Designing a minibinder against CcmA

An exposed beta strand poses a double chemical problem: its backbone needs hydrogen-bond partners, while the greasy and charged side chains around it each need suitable company. Here that strand belongs to the cell shape determination protein CcmA from Burkholderiales, and its partner is a 65-residue minibinder. All structures and binding changes below are computational predictions, not observations.

Target sequence: MTVSKHRDHAQLGQNHHRPNRRNPALITGETPVSNHDNHRPPARLVPAEQLNNISSLIAEGAVFEGNFSSREDLGLKIDGVLKGNISFATGGTVHIGPTGLIDSTTIEADHILLEGQVRGTLMARKTLEITGTATLLGDALYDALLDIHPRAKLRGKVEFRGDLELRTAEGTGSR

Starting binder: MIEPPPAKVEKLPNGRLKLTIDDKIEFDFKIINGKLRYLRKYDGKTYLFVVNSKGKLTVYPLDSQ

Structure prediction before any mutation:
């Protein structure tokens, strides 16, 4: 399609109607056109089917105060601000996107993917994934699988809550 | 006849809202800005539930029948 927004200087565009061709920088109007292109190859710990089955969404710009609780296995995407707690009695997937901010006491679910900012305690029963864009001020408690990106910013403890047994030191039991 | 799952919003004191869906899902919140949007697939159809800060619930079918 022609775009040709000429410069209207009557100079008769003999000069190539595309003066901007070598300036596709006006194409710097990289609009947020390509949600499509933001799909990076995933090495995601949280299962894709859980992420693709998001049932509730707090959008960027939204601000909520309160608590979410559910006895049903559903997904909750947070791209805005939540001041309060999230509790899934069973199941549940909480995806805090890069623009999400949660100021809470606890967030508990089977799967937690943190890409944004959280103050509080994360309690993940199956997978806890904290990416390189994430900030967590508080504790990360996990019962099974954990993946923390090296660039994640954490201040607090990271604790496995399952049963722990060190291998015995029987090889050193010279007694 | 396929109907969306039963859902309702109850207005609580202090401007809080309680959204209950299918007697199993319960959100107890106050919307300071924005809207709650909840997608649920039920019996082959997808429905979008939207709750505004005043507690008005609107349900949109998203798939053509």
């Amino acid at each position: 399609m022609t775009v040709s927004k000429h410069r209207d200087h009557a100079q008769l565009g003999q000069n190539h109607h595309r003066p901007n061709r070598r300036n596709p920088a006006l194409i710097t109007g990289e609009t947020p056109v390509s949600n499509h292109d933001n799909h990076r190859p995933p090495a995601r710990l949280v299962p894709a089917e859980q992420l693709n089955n998001i049932s509730s969404l707090i959008a960027e710009g939204a601000v909520f105060e309160g608590n979410f609780s559910s006895r049903e296995d559903l997904g909750l995407k947070i791209d805005g601000v939540l001041k309060g707690n999230i509790s899934f009695a069973t199941g549940g997937t909480v995806h805090i996107g890069p623009t999400g901010l949660i100021d809470s006491t606890t967030i508990e679910a089977d799967h937690i993917l943190l890409e944004g900012q959280v103050r509080g305690t994360l309690m993940a029963r199956k997978t806890l994934e904290i990416t390189g864009t994430a900030t967590l001020l508080g504790d990360a408690l996990y019962d099974a699988l954990l993946d923390i990106h090296p660039r994640a910013k954490l201040r607090g403890k990271v604790e496995f809550r399952g049963d722990l047994e060190l291998r015995t030191a029987e090889g050193t039991g010279s007694r | 006849m396929i109907e969306p799952p039963p859902a309702k919003v109850e207005k609580l004191p202090n401007g809080r809202l309680k959204l209950t869906i299918d007697d199993k899902i319960e959100f107890d919140f106050k919307i300071i800005n924005g809207k709650l949007r909840y997608l649920r697939k039920y019996d082959g159809k997808t429905y979008l539930f939207v709750v505004n800060s005043k507690g008005k619930l609107t349900v949109y079918p998203l798939d053509s029948q």

The binder's strand 3 pairs with target residues V63 to R71, and its strand 4 runs beside target S55 to L57. Mutations are always in the binder. Each variant is made from, and compared with, the reference: the best design so far.

What do K35E and R37Q do together? Loop residue K35 grazes target F64, and R37 in strand 4 pairs its backbone with target L57.

Prediction: The variant ranks about the same and is not kept. Q37 preserves the backbone bond and E35 stays peripheral, suggesting that neither positive charge is essential.

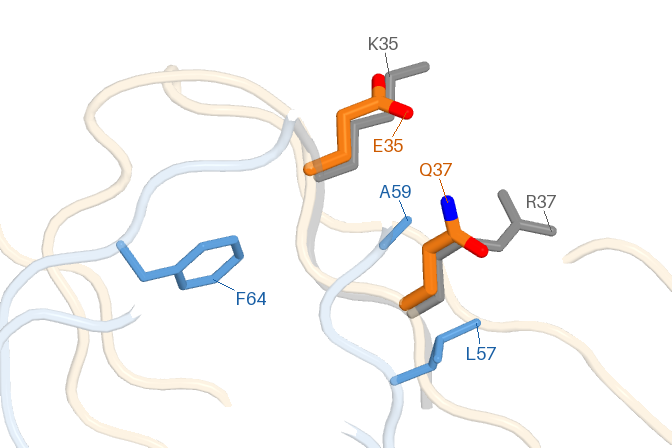
R37Q and K35E with target L57, A59 and F64; old side chains are gray, new ones orange and target residues blue. These views use one predicted model apiece and draw its polar contacts as dashes; the text goes by what most predictions agree on, which may be fewer bonds.

How do D23E and D28Y fare? The backbone of loop residue D23 bonds to target R71, and D28 in strand 3 pairs with target N67.

Prediction: The ranking hardly moves, so the reference stands. Both bonds persist, plausibly because they use the binder's main chain, and binder F27 adds contacts with target F64 and N67.

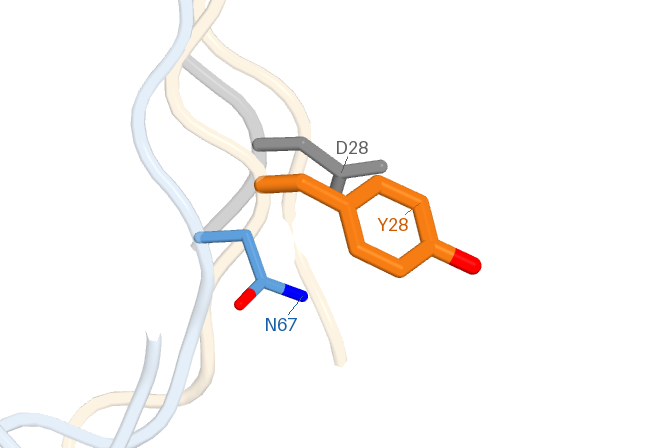
D28Y beside target N67.

What follows from F27V, where a strand 3 ring rests against target F68?

Prediction: This is a poorer predicted binder and is dropped. It cannot be placed reliably on the target; valine may be too short to replace the ring.

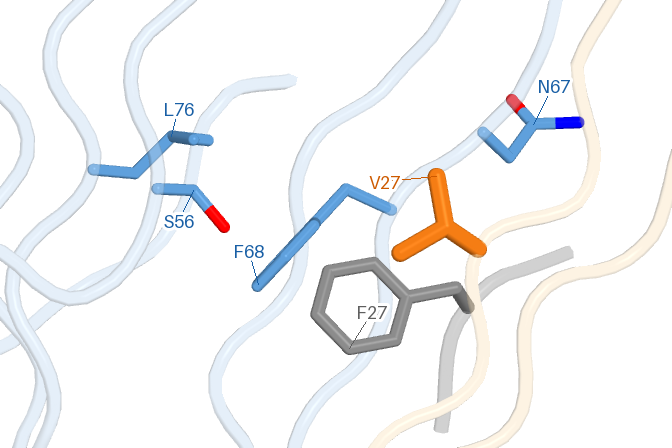
F27V with target S56, N67, F68 and L76.

What about K24S? In strand 3, K24 pairs with target R71 and lies against target E72.

Prediction: The calculation favors it, and it becomes the reference. S24 keeps the pairing, contacts both residues and hydrogen-bonds to target E72, which may suit a short hydroxyl side chain. Binder F27 gains contact with target F64, G66 and N67, although strand 4 loses backbone pairing with target S55 and L57.

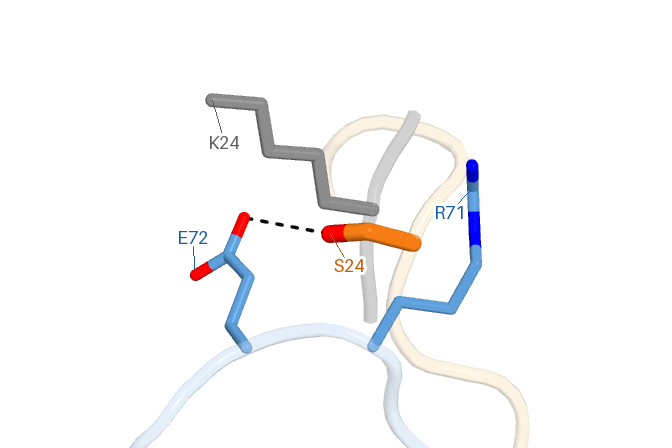
K24S with target R71 and E72.

How do D23P and I25K compare? D23 bonds to target R71, while I25 in strand 3 nestles among target F68, E72 and L74.

Prediction: The pair ranks far worse and is discarded. No dependable pose emerges. Proline restricts the backbone and lysine brings charge to a largely greasy patch, so either could be responsible.

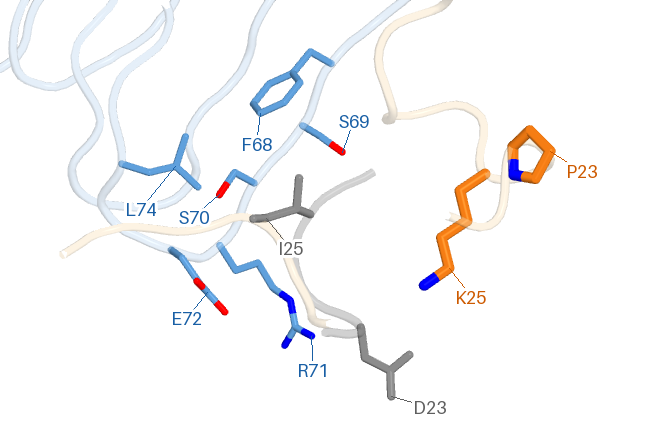
I25K and D23P laid onto the earlier pose, with target F68, R71, E72 and L74.

What happens with E26A and D28N? These strand 3 acids pair with target S69 and N67, respectively.

Prediction: Predicted affinity is much lower, and the reference stays. Both backbone bonds survive, and binder F27 merely loses target G66. The contacts explain little, though removing negative charge may matter.

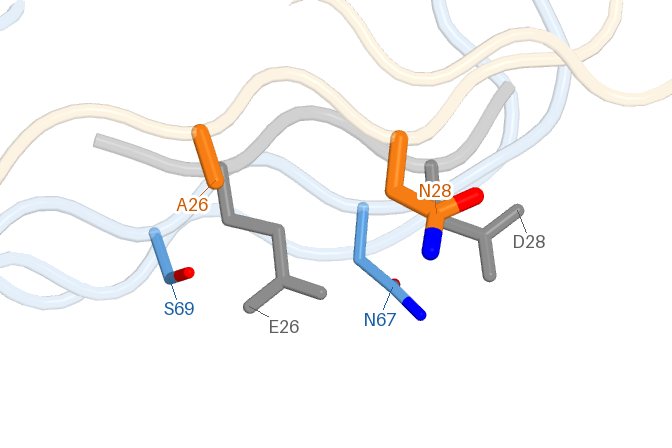
D28N and E26A with target N67 and S69.

What do Y38L and L39S do in strand 4? Y38 leans on target L57, and the L39 backbone bonds to target S55.

Prediction: This better predicted binder becomes the reference. L38 reaches both target L57 and L74, S39 keeps its bond and settles against target S55, and binder R37 again pairs with target L57. Leucine may fit the aliphatic patch better than tyrosine, but neither mutation is tested alone.

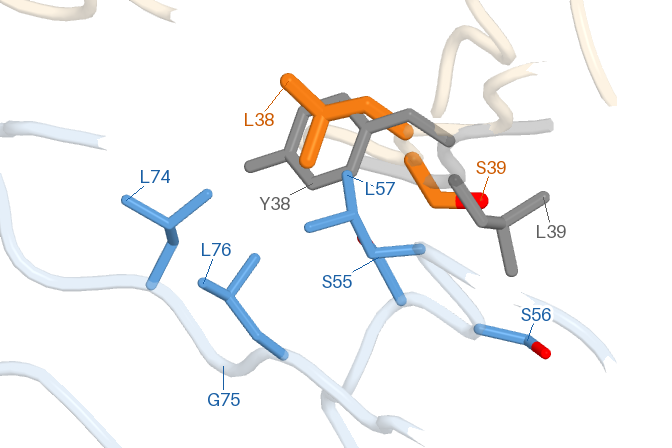
Y38L and L39S with target S55, L57 and L74.

How do the loop mutations I2K and K35I fare? I2 has no lasting target contact, and K35 only brushes target L57 and F64.

Prediction: The variant ranks better, and both mutations are carried forward. K2 and I35 touch the target no more than their predecessors, and backbone bonds from binder E26 and R37 are lost, so the contacts do not explain the gain.

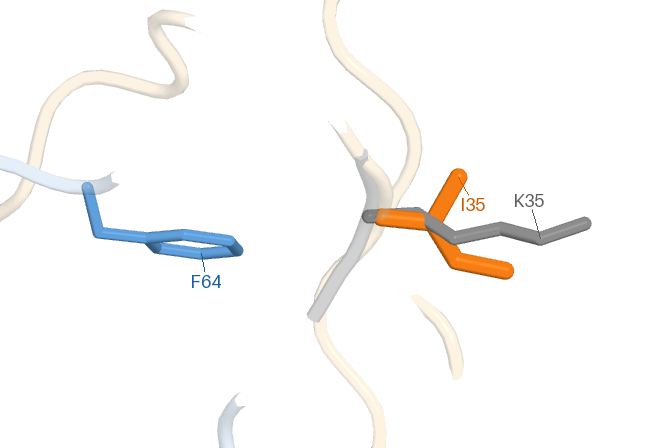
K35I near target F64.

What about L36Y and R37D in strand 4? L36 sits against target L57 and F64, and the R37 backbone now bonds to target S55.

Prediction: The calculation strongly disfavors the pair, which is dropped. Both new residues bond to target S56, while binder positions 27, 36 and 38 all lose target L57. New polar bonds seem a poor exchange for that hydrophobic packing.

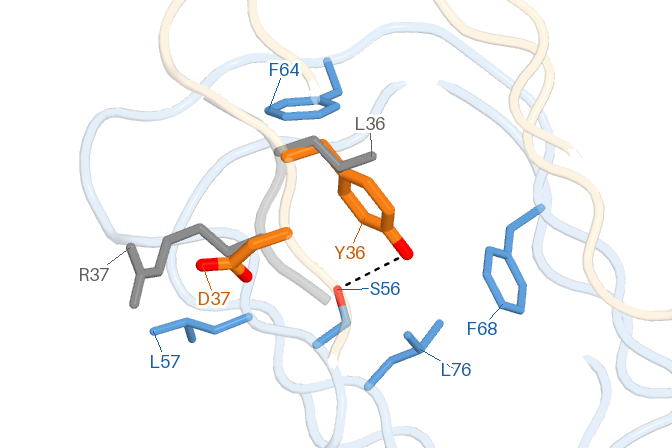
L36Y and R37D with target S56, L57 and F64.

And L36F alone, at the same contact with target L57 and F64?

Prediction: It ranks far worse, so leucine stays. F36 retains target F64 but loses L57, as Y36 does, suggesting that an aromatic ring is the wrong shape for this space.

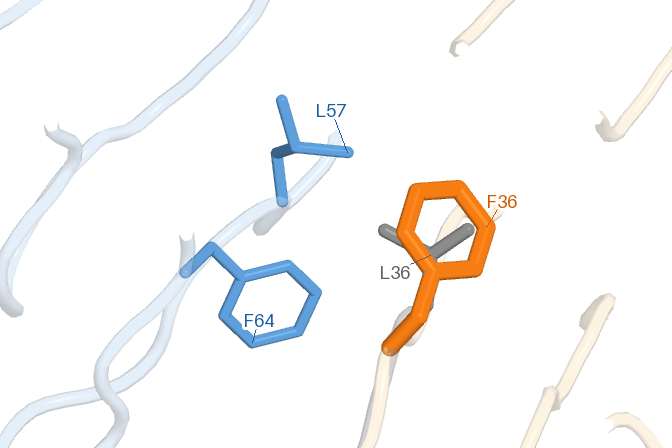
L36F with target L57 and F64.

What comes of E26V and R37Q? Through their backbones, E26 bonds to target S69 and R37 to target S55.

Prediction: This much poorer predicted binder is set aside. V26 keeps its pairing and Q37 pairs with target L57, but binder F27 loses target G66 and binder L38 loses target L57. Since R37Q is tolerated in an earlier variant, suspicion falls on losing E26.

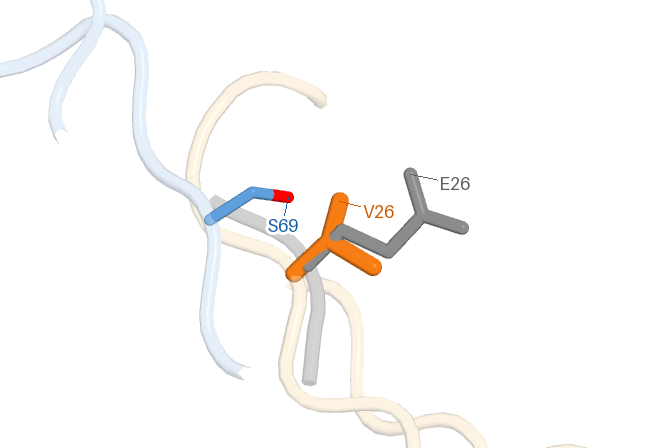
E26V beside target S69.

How do D23N and I25M compare? D23 bonds to target R71, and I25 touches target F68 and L74.

Prediction: Predicted affinity is far lower, and neither is kept. M25 has the same partners, but N23 only skims target R71. The lost bond, the lost charge or methionine's flexibility could each contribute.

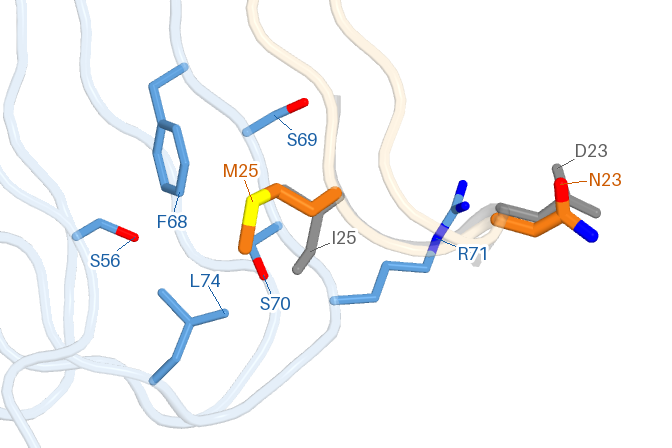
I25M and D23N with target F68, R71 and L74.

What does I35M do, where the loop lightly meets target L57 and F64?

Prediction: It ranks worse, and isoleucine remains. M35 grazes only target F64. The side chain evidently matters to the calculation, but such faint contacts hardly show why.

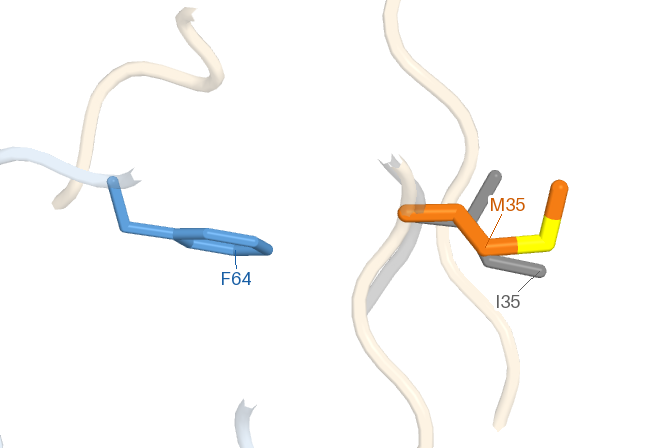
I35M near target F64.

What about F29M and K30Q in strand 3? F29 rests on target F64, and K30 pairs with target E65.

Prediction: Predicted affinity is about level, leaving the reference in place. Q30 keeps the pairing, M29 makes only glancing contacts, and binder F27 gains target L82. The ring at position 29 appears replaceable.

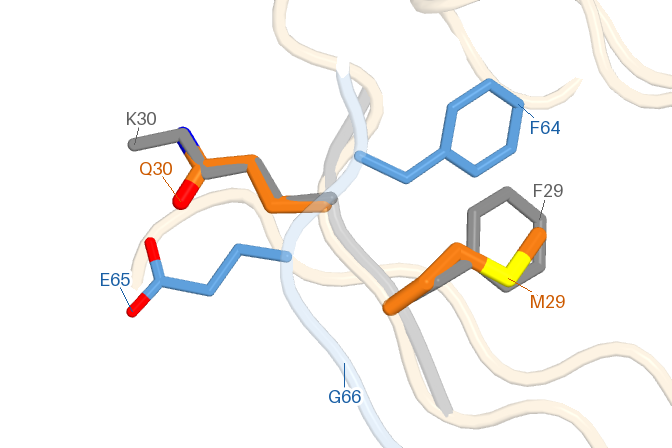
K30Q and F29M with target F64, E65 and G66.

What follows from N33E? N33 in strand 3 pairs with and leans on target V63, and also bonds to the backbone of target G61.

Prediction: The calculation has no clear preference, so N33 stays. E33 holds target V63 but gives up the G61 bond, which therefore seems dispensable.

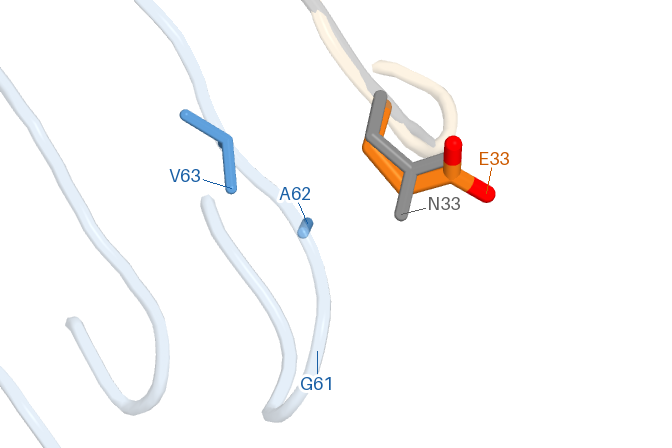
N33E with target G61, A62 and V63.

How do F27L and R37D fare? F27 spans target L57, F64, G66, N67 and F68, while R37 bonds to target S55.

Prediction: The variant ranks far worse and is dropped. The pose shifts, L27 retains only target F68, and D37 loses its bond. Binder S24 no longer pairs with target R71, which forms a salt bridge with binder E26. Losing the ring is a likely cause, given F27V, though R37D may contribute.

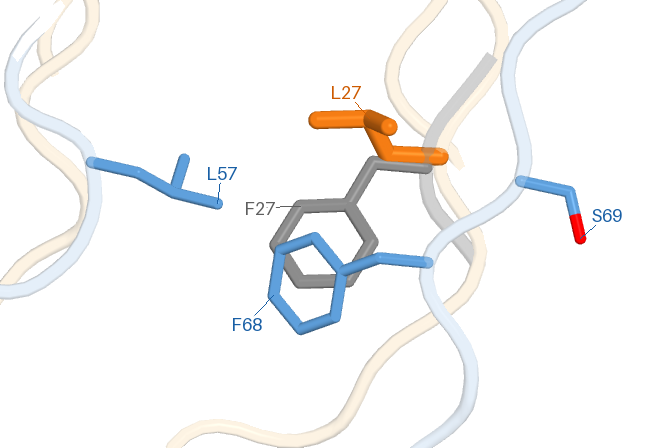
F27L with target L57, F68 and S69, the old binder laid onto the new pose.

What do N33T and R37Y do? N33 bonds to target G61 and V63, and R37 to target S55.

Prediction: The pair is disfavored by the calculation and not kept. T33 loses target G61, and Y37 bonds through its backbone to target S56 and L57. Binder F27 and L36 both lose target L57, perhaps the greater cost, since N33E sheds the bond to target G61 harmlessly.

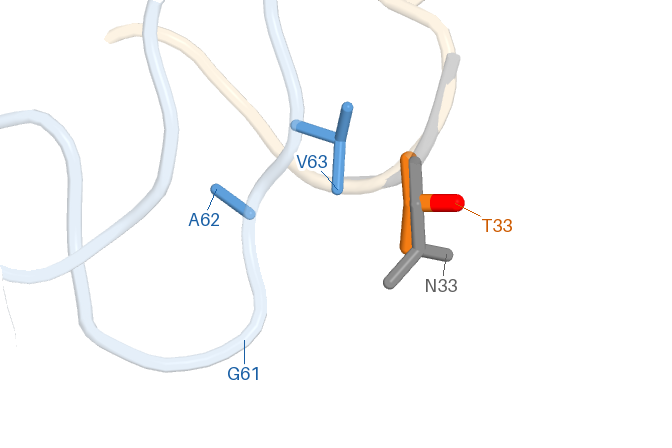
N33T with target G61, A62 and V63.

The best design carries I2K, K24S, K35I, Y38L and L39S. It is a far better predicted binder than the start, with a confidently modelled interface.

Final binder: MKEPPPAKVEKLPNGRLKLTIDDSIEFDFKIINGILRLSRKYDGKTYLFVVNSKGKLTVYPLDSQ

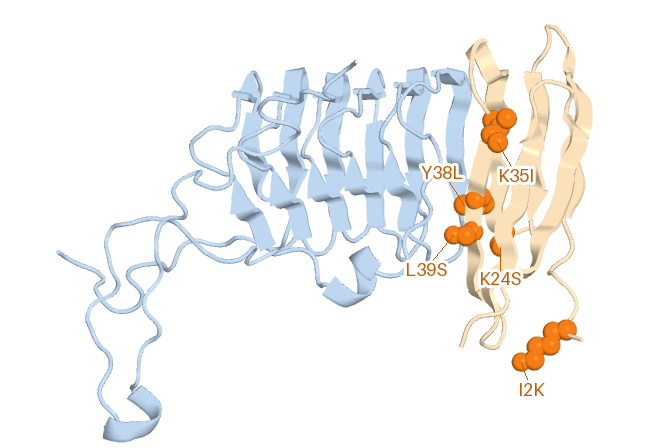
The final complex, with the target pale blue, the binder pale orange and mutated side chains as orange spheres.

The predictions favor a binder strand, positions 24 to 33, paired along target V63 to R71 and backed by well-fitted hydrophobic side chains. That means phenylalanine at 27, leucine at 36 against target L57 and F64, and probably branched I25 and L38 against target L74. Serine is preferred to lysine at 24, and isoleucine to methionine at 35. K2, L38 and S39 are supported only within paired mutations. Binder D23 and E26 look worth keeping acidic, while the salt bridge from binder R40 to target E72 persists untested.

Binder positions 28, 29, 30 and 33 tolerate some change. The calculations argue against smaller side chains at 27 and aromatic rings at 36 and, less directly, against proline at 23, charge at 25, aspartate at 37, and trading packing around target L57 for extra hydrogen bonds.